The target is eL30, a protein of the large subunit of the eukaryotic ribosome.

Target sequence: MVATKKTKKSLESINSRLQLVMKSGKYVLGYKQTLKMIRHGKVKLVILANNCPALRKSEVEYYAMLAKTGVHHYSGNNIELGTACGKYYRVCTLAIIDPGDSDIIRNMPEQTGEK

Starting binder, a nanobody numbered sequentially along its chain: QVQLQESGGGLVQAGGSLRLSCAASGRTSDIKIMGWFRQAPGKEREFVAAVYWSDGIAYYADSVKGRFTISRDNAKNTVFLQMNSLKPEDTAVYYCAGRSDDDGGFGLEDFDYWGKGTQVTVSS

This is the structural model for those sequences.
Amino acid sequence: MVATKKTKKSLESINSRLQLVMKSGKYVLGYKQTLKMIRHGKVKLVILANNCPALRKSEVEYYAMLAKTGVHHYSGNNIELGTACGKYYRVCTLAIIDPGDSDIIRNMPEQTGEK
Amino acid sequence: QVQLQESGGGLVQAGGSLRLSCAASGRTSDIKIMGWFRQAPGKEREFVAAVYWSDGIAYYADSVKGRFTISRDNAKNTVFLQMNSLKPEDTAVYYCAGRSDDDGGFGLEDFDYWGKGTQVTVSS
Repeated sequence: MVATKKTKKSLESINSRLQLVMKSGKYVLGYKQTLKMIRHGKVKLVILANNCPALRKSEVEYYAMLAKTGVHHYSGNNIELGTACGKYYRVCTLAIIDPGDSDIIRNMPEQTGEK
Repeated sequence: QVQLQESGGGLVQAGGSLRLSCAASGRTSDIKIMGWFRQAPGKEREFVAAVYWSDGIAYYADSVKGRFTISRDNAKNTVFLQMNSLKPEDTAVYYCAGRSDDDGGFGLEDFDYWGKGTQVTVSS
């Protein structure tokens, strides 16, 4: 269970960028708040944990597609994503409204669905 | 349709204990998290505790950690709040709350179902 150096560095990079969003940007955490913000057209990027239930994942991807909002599939589970956001609770879905000082949107390593 | 009914509130002396119960009825299979909020006179409703229905993992507001314990009985669709070492500042209406998803934080907007509340009064 030794991760490659490249895989570990990529996850650490995303986590660091997320923490900067939490400090300097605007965001919502959780499925319901994410869908609300997507429908209001305010979301710059959606992030989904790797254990997001399939139906929920498909629904979020569909609404993000309609709003022309990018979706990033985070390589960790909902506990790891929650921790990356600096939270003690589980986060499966999150939306970045304003990245603040973070370059997370410019430097997304991989995106599903090009515009 | 989910209905939540609280019980167990009342008057108690500071340092005392109370146990609140909340029974869920209706389409209870939709519930993924249950919890408790409280509202003191003149203040906003605030989070107290929540429990994930699937595995029983619990989370608490800092103001109640170590004094309150949330637990669940899946067979009876009931959640409990054991409140120990009660203080006058714990005086509030306590609301049971439930939600149909397990994603995100424990804000007021994250919960779908609410009970009518039960009064807890802690006298000094």

The target site combines helical residues (Tyr31, Lys32, Gln33, Arg56, Asn78), strand residues (Leu29, Thr93) and loops (Gly30, Tyr88 to Cys92). None of these binders has been made or assayed, so every structure and binding effect is a prediction.

Each mutant is compared with its parent, the best design so far. Substituted residues belong to the binder, and the partners they touch belong to the target.

## Mutant 1

In CDR3, Asp101 to Val removes a salt bridge with target Lys32, and Gly105 to Ser replaces a residue that grazes Tyr89. With these substitutions, the binder likely ranks below the parent. Val101 rests against Tyr31 and Ser105 against Tyr89, but binder Asp103 loses its bridge to Arg56. The added packing apparently cannot repay the lost charge pairs.

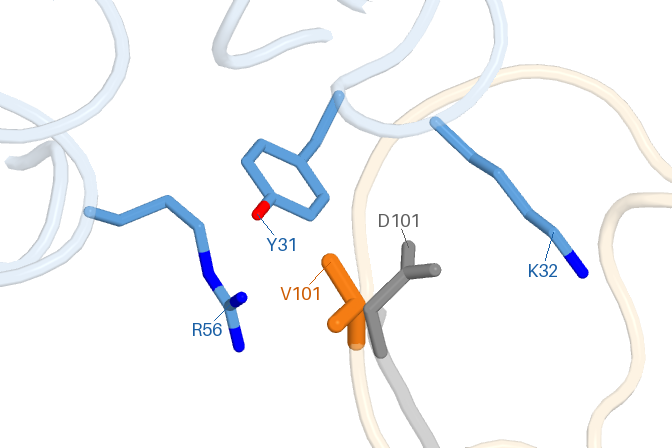
Asp101 to Val near Tyr31, Lys32 and Arg56, with the old side chain gray, the new one orange and target residues blue. The close-ups each come from a single predicted structure, whose polar contacts are dashed; the text follows the consensus of the predictions, so the two can differ.

## Mutant 2

This mutant combines Asp102 to Tyr, Asp103 to Asn and Gly104 to Trp. Both aspartates pair with target Arg56, Asp103 also hydrogen-bonds to the backbone of Tyr31, Cys92 and Thr93, and Gly104 bonds backbone to backbone with Arg90. Provided these changes are present, the predicted hold loosens sharply. No reliable pose emerges; lost charge and added bulk are both plausible causes.

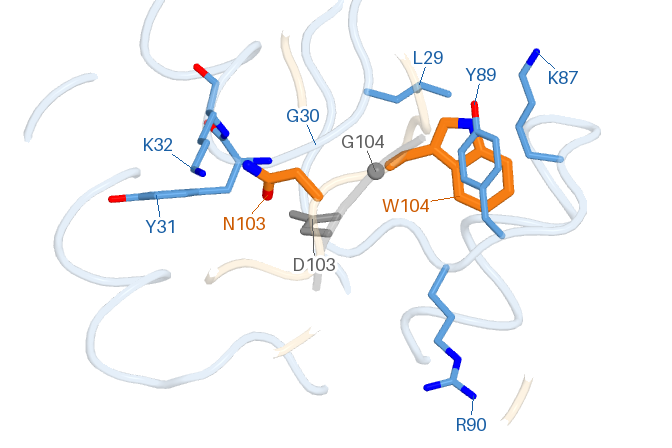
Asp103 to Asn and Gly104 to Trp, overlaid on the parent's pose near target Gly30, Tyr31 and Arg90.

## Mutant 3

Asp103 to Gln alters that same hydrogen-bonding residue, while Asp112 to Gln removes a salt bridge with target Lys32. Given this pair, the model expects greatly diminished binding and cannot place the binder with confidence. Neutral amides may be poor substitutes for carboxylates facing backbone NH groups and basic side chains.

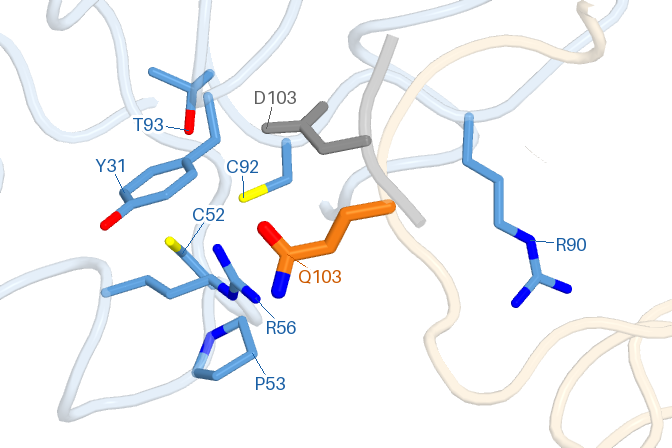
Asp103 to Gln near target Tyr31, Arg56, Cys92 and Thr93.

## Mutant 4

Asp103 to Asn returns, with Tyr52 to Leu and Tyr59 to Lys in CDR2. Tyr52 lies against target Arg90 and Tyr59 against Tyr88 and Tyr89, each also making a backbone hydrogen bond. With all three, the binder likely ranks far below the parent. The pose is again uncertain, perhaps because both loops are disturbed together.

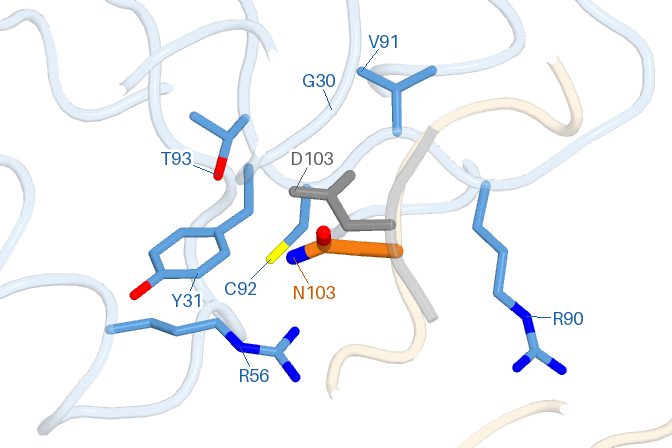
Asp103 to Asn near target Gly30, Tyr31, Cys92 and Thr93.

## Mutant 5

The substitutions are Ile57 to Val, Ser100 to Asn and Asp110 to Ile. Ile57 skims target Arg90, Ser100 has no stable partner, and Asp110 brushes Lys32 and Gln33. Together they are predicted to tighten the hold, and this mutant becomes the parent. Val57 remains peripheral, while Asn100 and the backbone of Ile110 each hydrogen-bond to Lys32, which may explain the gain.

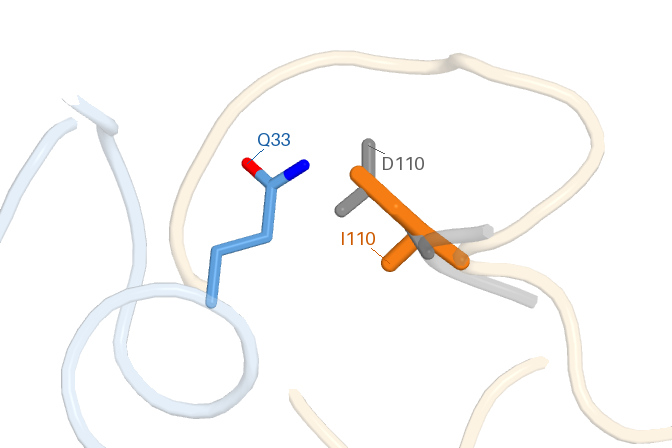
Asp110 to Ile beside target Gln33.

## Mutant 6

The binder's own Lys32 to Asp and Ile33 to Thr, in CDR1, accompany Phe111 to Tyr. None of these positions touches the target consistently. Given the changes, the model expects much weaker binding. The new residues make no lasting contacts either, though binder Ile110 loses its bond to target Lys32. The contacts hardly explain so large a drop.

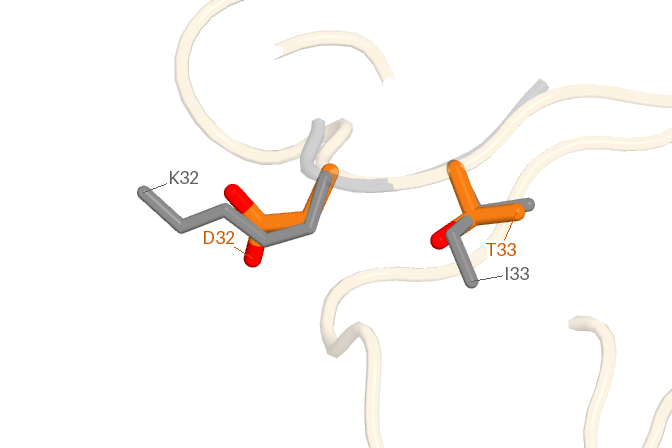
Binder Lys32 to Asp and Ile33 to Thr, with no target residue near enough to draw.

## Mutant 7

Asp55 to Gln and Asp112 to Leu remove salt bridges with target Arg90 and Lys32, respectively. With both, the binder likely falls far below the parent. The replacements only graze those partners. Binder Tyr52 also loses its hydrogen bond, and Asp101 and Asp103 their bridges, suggesting that these charge pairs steady the wider interface.

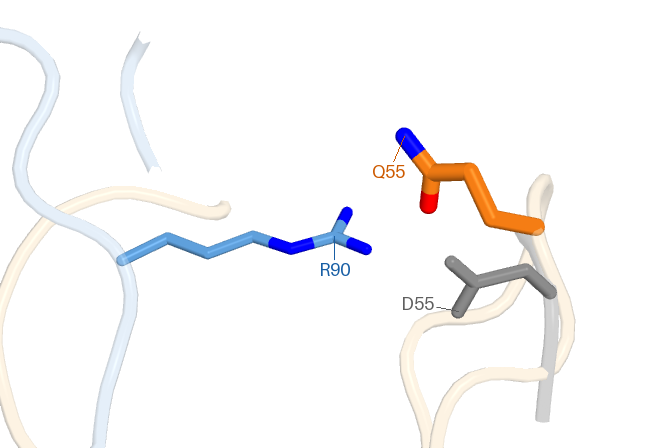
Asp55 to Gln beside target Arg90.

## Mutant 8

Ile33 to Thr, away from the target, now joins Asp102 to Gln and Gly105 to Pro. Asp102 pairs with target Arg56, and Gly105 lightly touches Tyr89. Provided all three are present, the modelled hold tightens, giving a new parent.

Gln102 hydrogen-bonds to Arg90 and, through its backbone, to Asn78. Pro105 nestles against Leu29 and Tyr89. Binder Asn100 and Asp101 switch from Lys32 to Arg56, so that arginine still has an acidic partner. Proline may also stiffen the loop, although no single substitution can be credited.

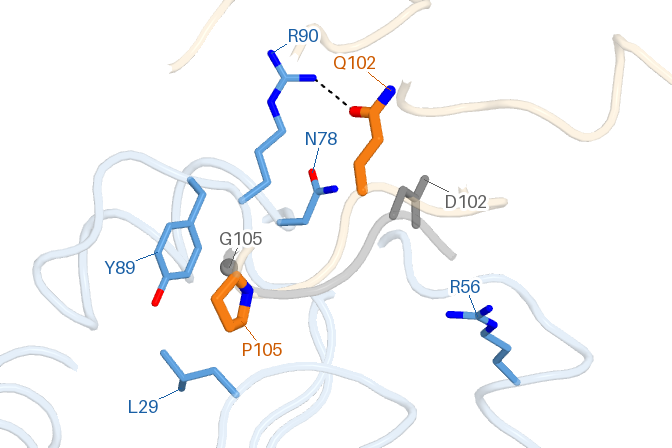
Asp102 to Gln and Gly105 to Pro among target Leu29, Arg56, Asn78, Tyr89 and Arg90.

## Mutant 9

Asp103 to Ala, Gly104 to Arg and Phe106 to Tyr change residues that respectively bond to the target's backbone around Cys92, bond to Arg90 and lean on Tyr89. Given these, the model expects greatly diminished binding. It finds no convincing pose. Alanine cannot supply the aspartate's hydrogen bonds, and arginine probably suits this basic surface poorly.

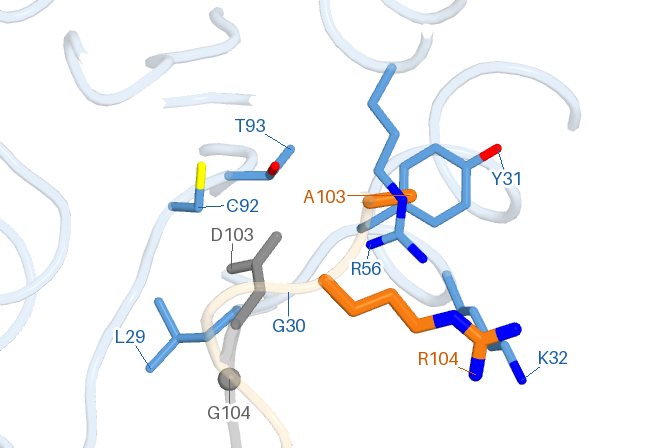
Asp103 to Ala and Gly104 to Arg, overlaid on the parent's pose near target Gly30, Tyr31, Cys92 and Thr93.

## Mutant 10

Tyr59 to Arg replaces the ring against target Tyr88 and Tyr89, while Ile110 to Asp reverts a residue touching Lys32. With this pair, the binder likely ranks above the parent, and it takes over that role. Arg59 keeps the packing and backbone hydrogen bond with Tyr88, while Asp110 only brushes Lys32. The contacts show no obvious gain, though arginine's charge may favor the aromatic ring.

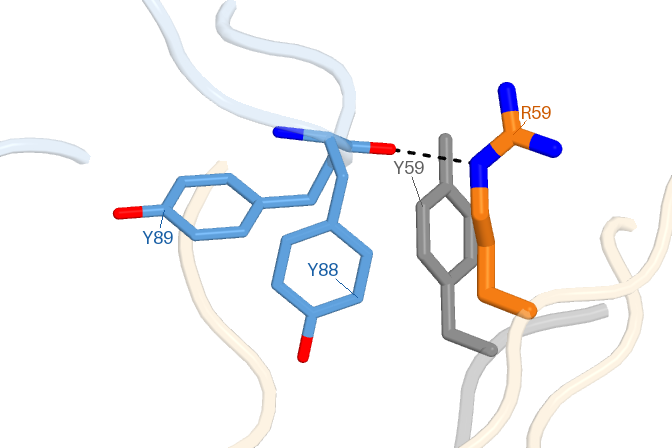
Tyr59 to Arg beside target Tyr88 and Tyr89.

## Mutant 11

Arg59 to Leu, Asp101 to Gly and Asp112 to Thr alter the partners of target Tyr88, Arg56 and Lys32, respectively. Provided these are present, the predicted hold loosens. Leu59 still lies against Tyr88 but loses the hydrogen bond, and both salt bridges disappear. Nonpolar contact alone seems insufficient to compensate.

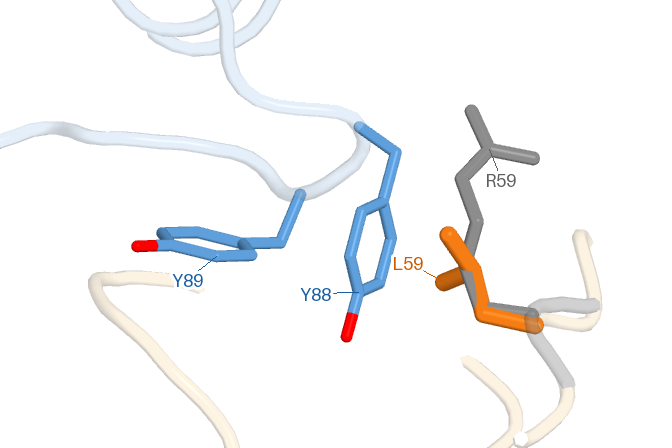
Arg59 to Leu beside target Tyr88 and Tyr89.

## Mutant 12

Asp103 to Val and Gly104 to Ser change the pair bonded to the target's backbone, and Phe106 to Tyr changes a ring against Tyr88 and Tyr89. Given all three, the model expects far poorer binding. No dependable pose appears, plausibly because valine's side chain cannot accept hydrogen bonds.

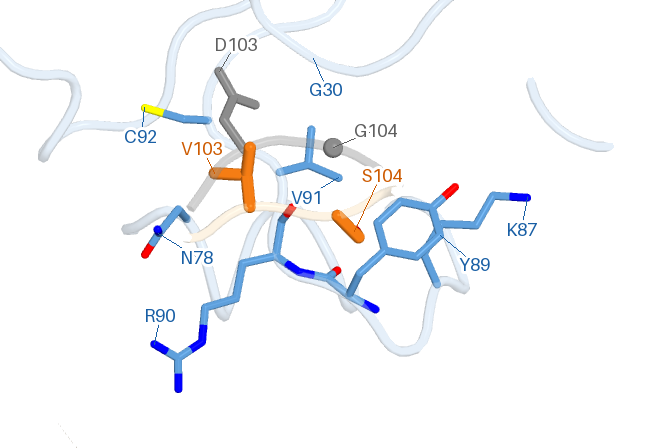
Asp103 to Val and Gly104 to Ser, overlaid on the parent's pose near target Gly30, Arg90 and Cys92.

## Mutant 13

Arg59 to Tyr alters the contact with target Tyr88, Asp103 to Glu lengthens the backbone-binding acid, and Gly107 to Asp changes a residue without a steady partner. With these, the binder likely ranks far below the parent. Glu103 keeps the aspartate's hydrogen bonds and Asp107 finds no partner. However, position 59 loses its bond to Tyr88, Tyr52 its bond to Arg90, and Asp101 its bridge to Arg56. The longer acid may displace the loop.

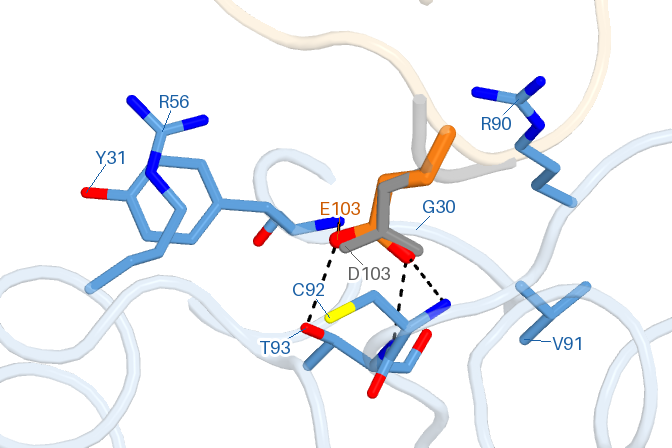
Asp103 to Glu near target Gly30, Tyr31, Cys92 and Thr93.

## Mutant 14

Arg59 to Lys, Gly104 to Ser and Asp112 to Asn affect contacts with target Tyr88, Arg90 and Lys32, respectively. Provided all are present, the modelled hold loosens greatly. Lys59 keeps the Tyr88 bond, and Ser104 adds contacts with Leu29, Gly30 and Tyr89. Yet Asn112 loses Lys32, and binder Asp103 loses Gly30 and the Thr93 backbone. A side chain at 104 may unseat its neighbor.

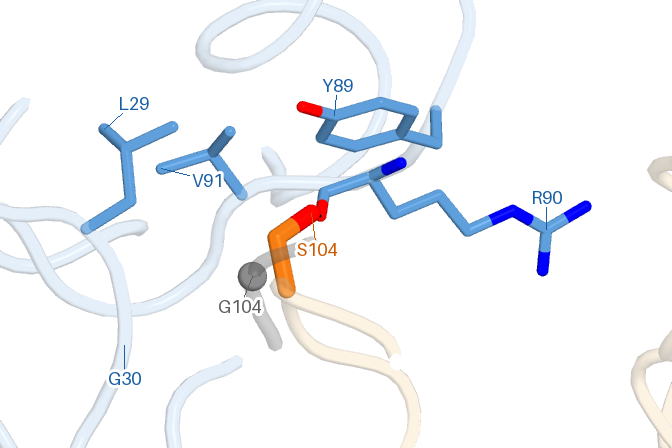
Gly104 to Ser among target Leu29, Gly30, Tyr89 and Arg90.

## Mutant 15

Asn100 to Tyr, Gln102 to Asp and Gly104 to Phe replace residues hydrogen-bonded to target Arg56, to Asn78 and Arg90, and to Arg90, respectively. Given these, the model expects sharply reduced binding. Tyr100 rests on Arg56, Asp102 forms a salt bridge with Arg90, and Phe104 meets Leu29 and Tyr89. Meanwhile binder Tyr52, Arg59 and Asp103 all lose contacts, so the extra bulk probably shifts the fit.

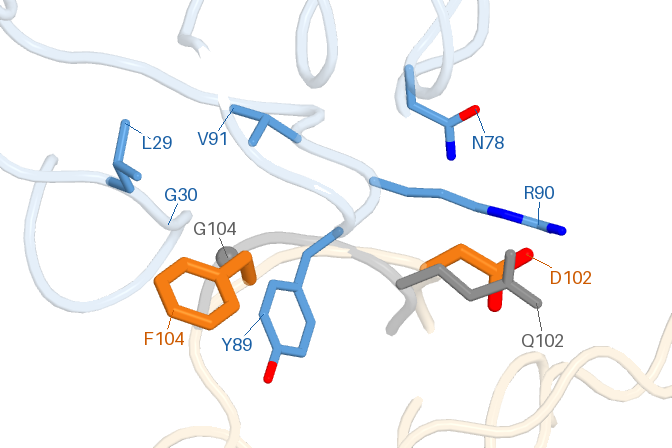
Gly104 to Phe and Gln102 to Asp near target Leu29, Asn78, Tyr89 and Arg90.

## Mutant 16

Asp101 to Val removes the bridge to target Arg56, and Gly104 to Thr changes the residue bonded to Arg90's backbone. With both, the binder likely ranks far below the parent. Each replacement makes only glancing contact. Binder Phe47 reaches Tyr88, but Asn100, Gln102 and Asp103 lose interactions, suggesting that CDR3 sits less snugly.

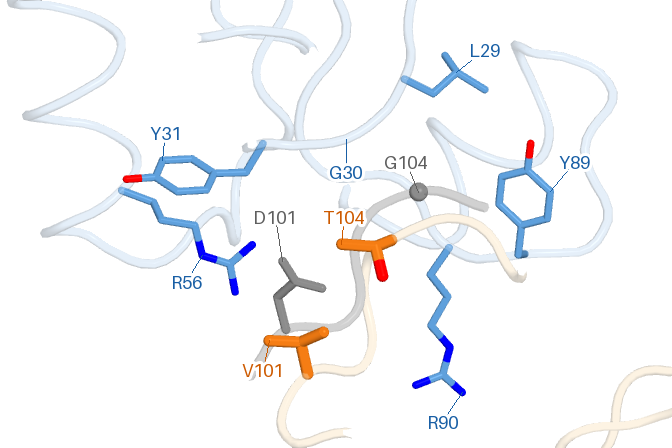
Gly104 to Thr and Asp101 to Val near target Arg56, Tyr89 and Arg90.

## What the target wants

The best design is mutant 10, predicted to bind far better than the start, with a confidently modelled interface. It carries Ile33 to Thr, Ile57 to Val, Tyr59 to Arg, Ser100 to Asn, Asp102 to Gln and Gly105 to Pro.

Final sequence: QVQLQESGGGLVQAGGSLRLSCAASGRTSDIKTMGWFRQAPGKEREFVAAVYWSDGVARYADSVKGRFTISRDNAKNTVFLQMNSLKPEDTAVYYCAGRNDQDGPFGLEDFDYWGKGTQVTVSS

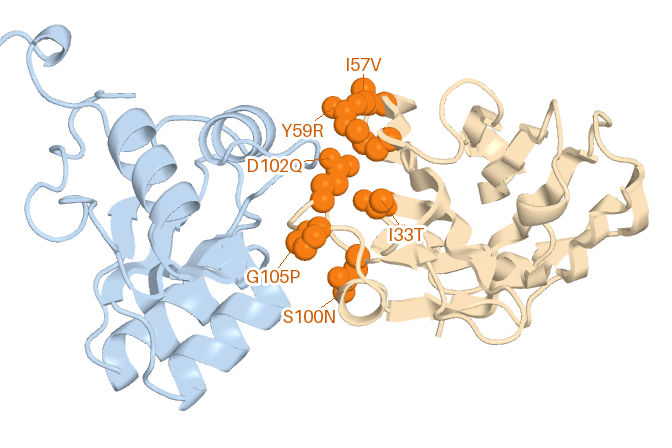
The final complex, with the target pale blue, the binder pale orange and side chains differing from the start as orange spheres.

The predictions favor a short acid at binder position 103, bonded to the backbone of target Tyr31, Cys92 and Thr93, followed by glycine at 104. Binder Asp55, Asp101 and Asp112 supply negative charges for target Arg90, Arg56 and Lys32, with Asn100 and Gln102 adding neutral hydrogen bonds. Binder Pro105 and Phe106 cover the patch formed by target Leu29, Tyr88 and Tyr89. Positions 52 and 59 suit side chains that both pack and reach the target's backbone, here tyrosine and arginine.

The predictions discourage replacing Asp103, even with glutamate, adding any side chain at 104, or neutralizing the acids at 55, 101 and 112. Because substitutions always came in groups, these preferences are inferred from recurring patterns.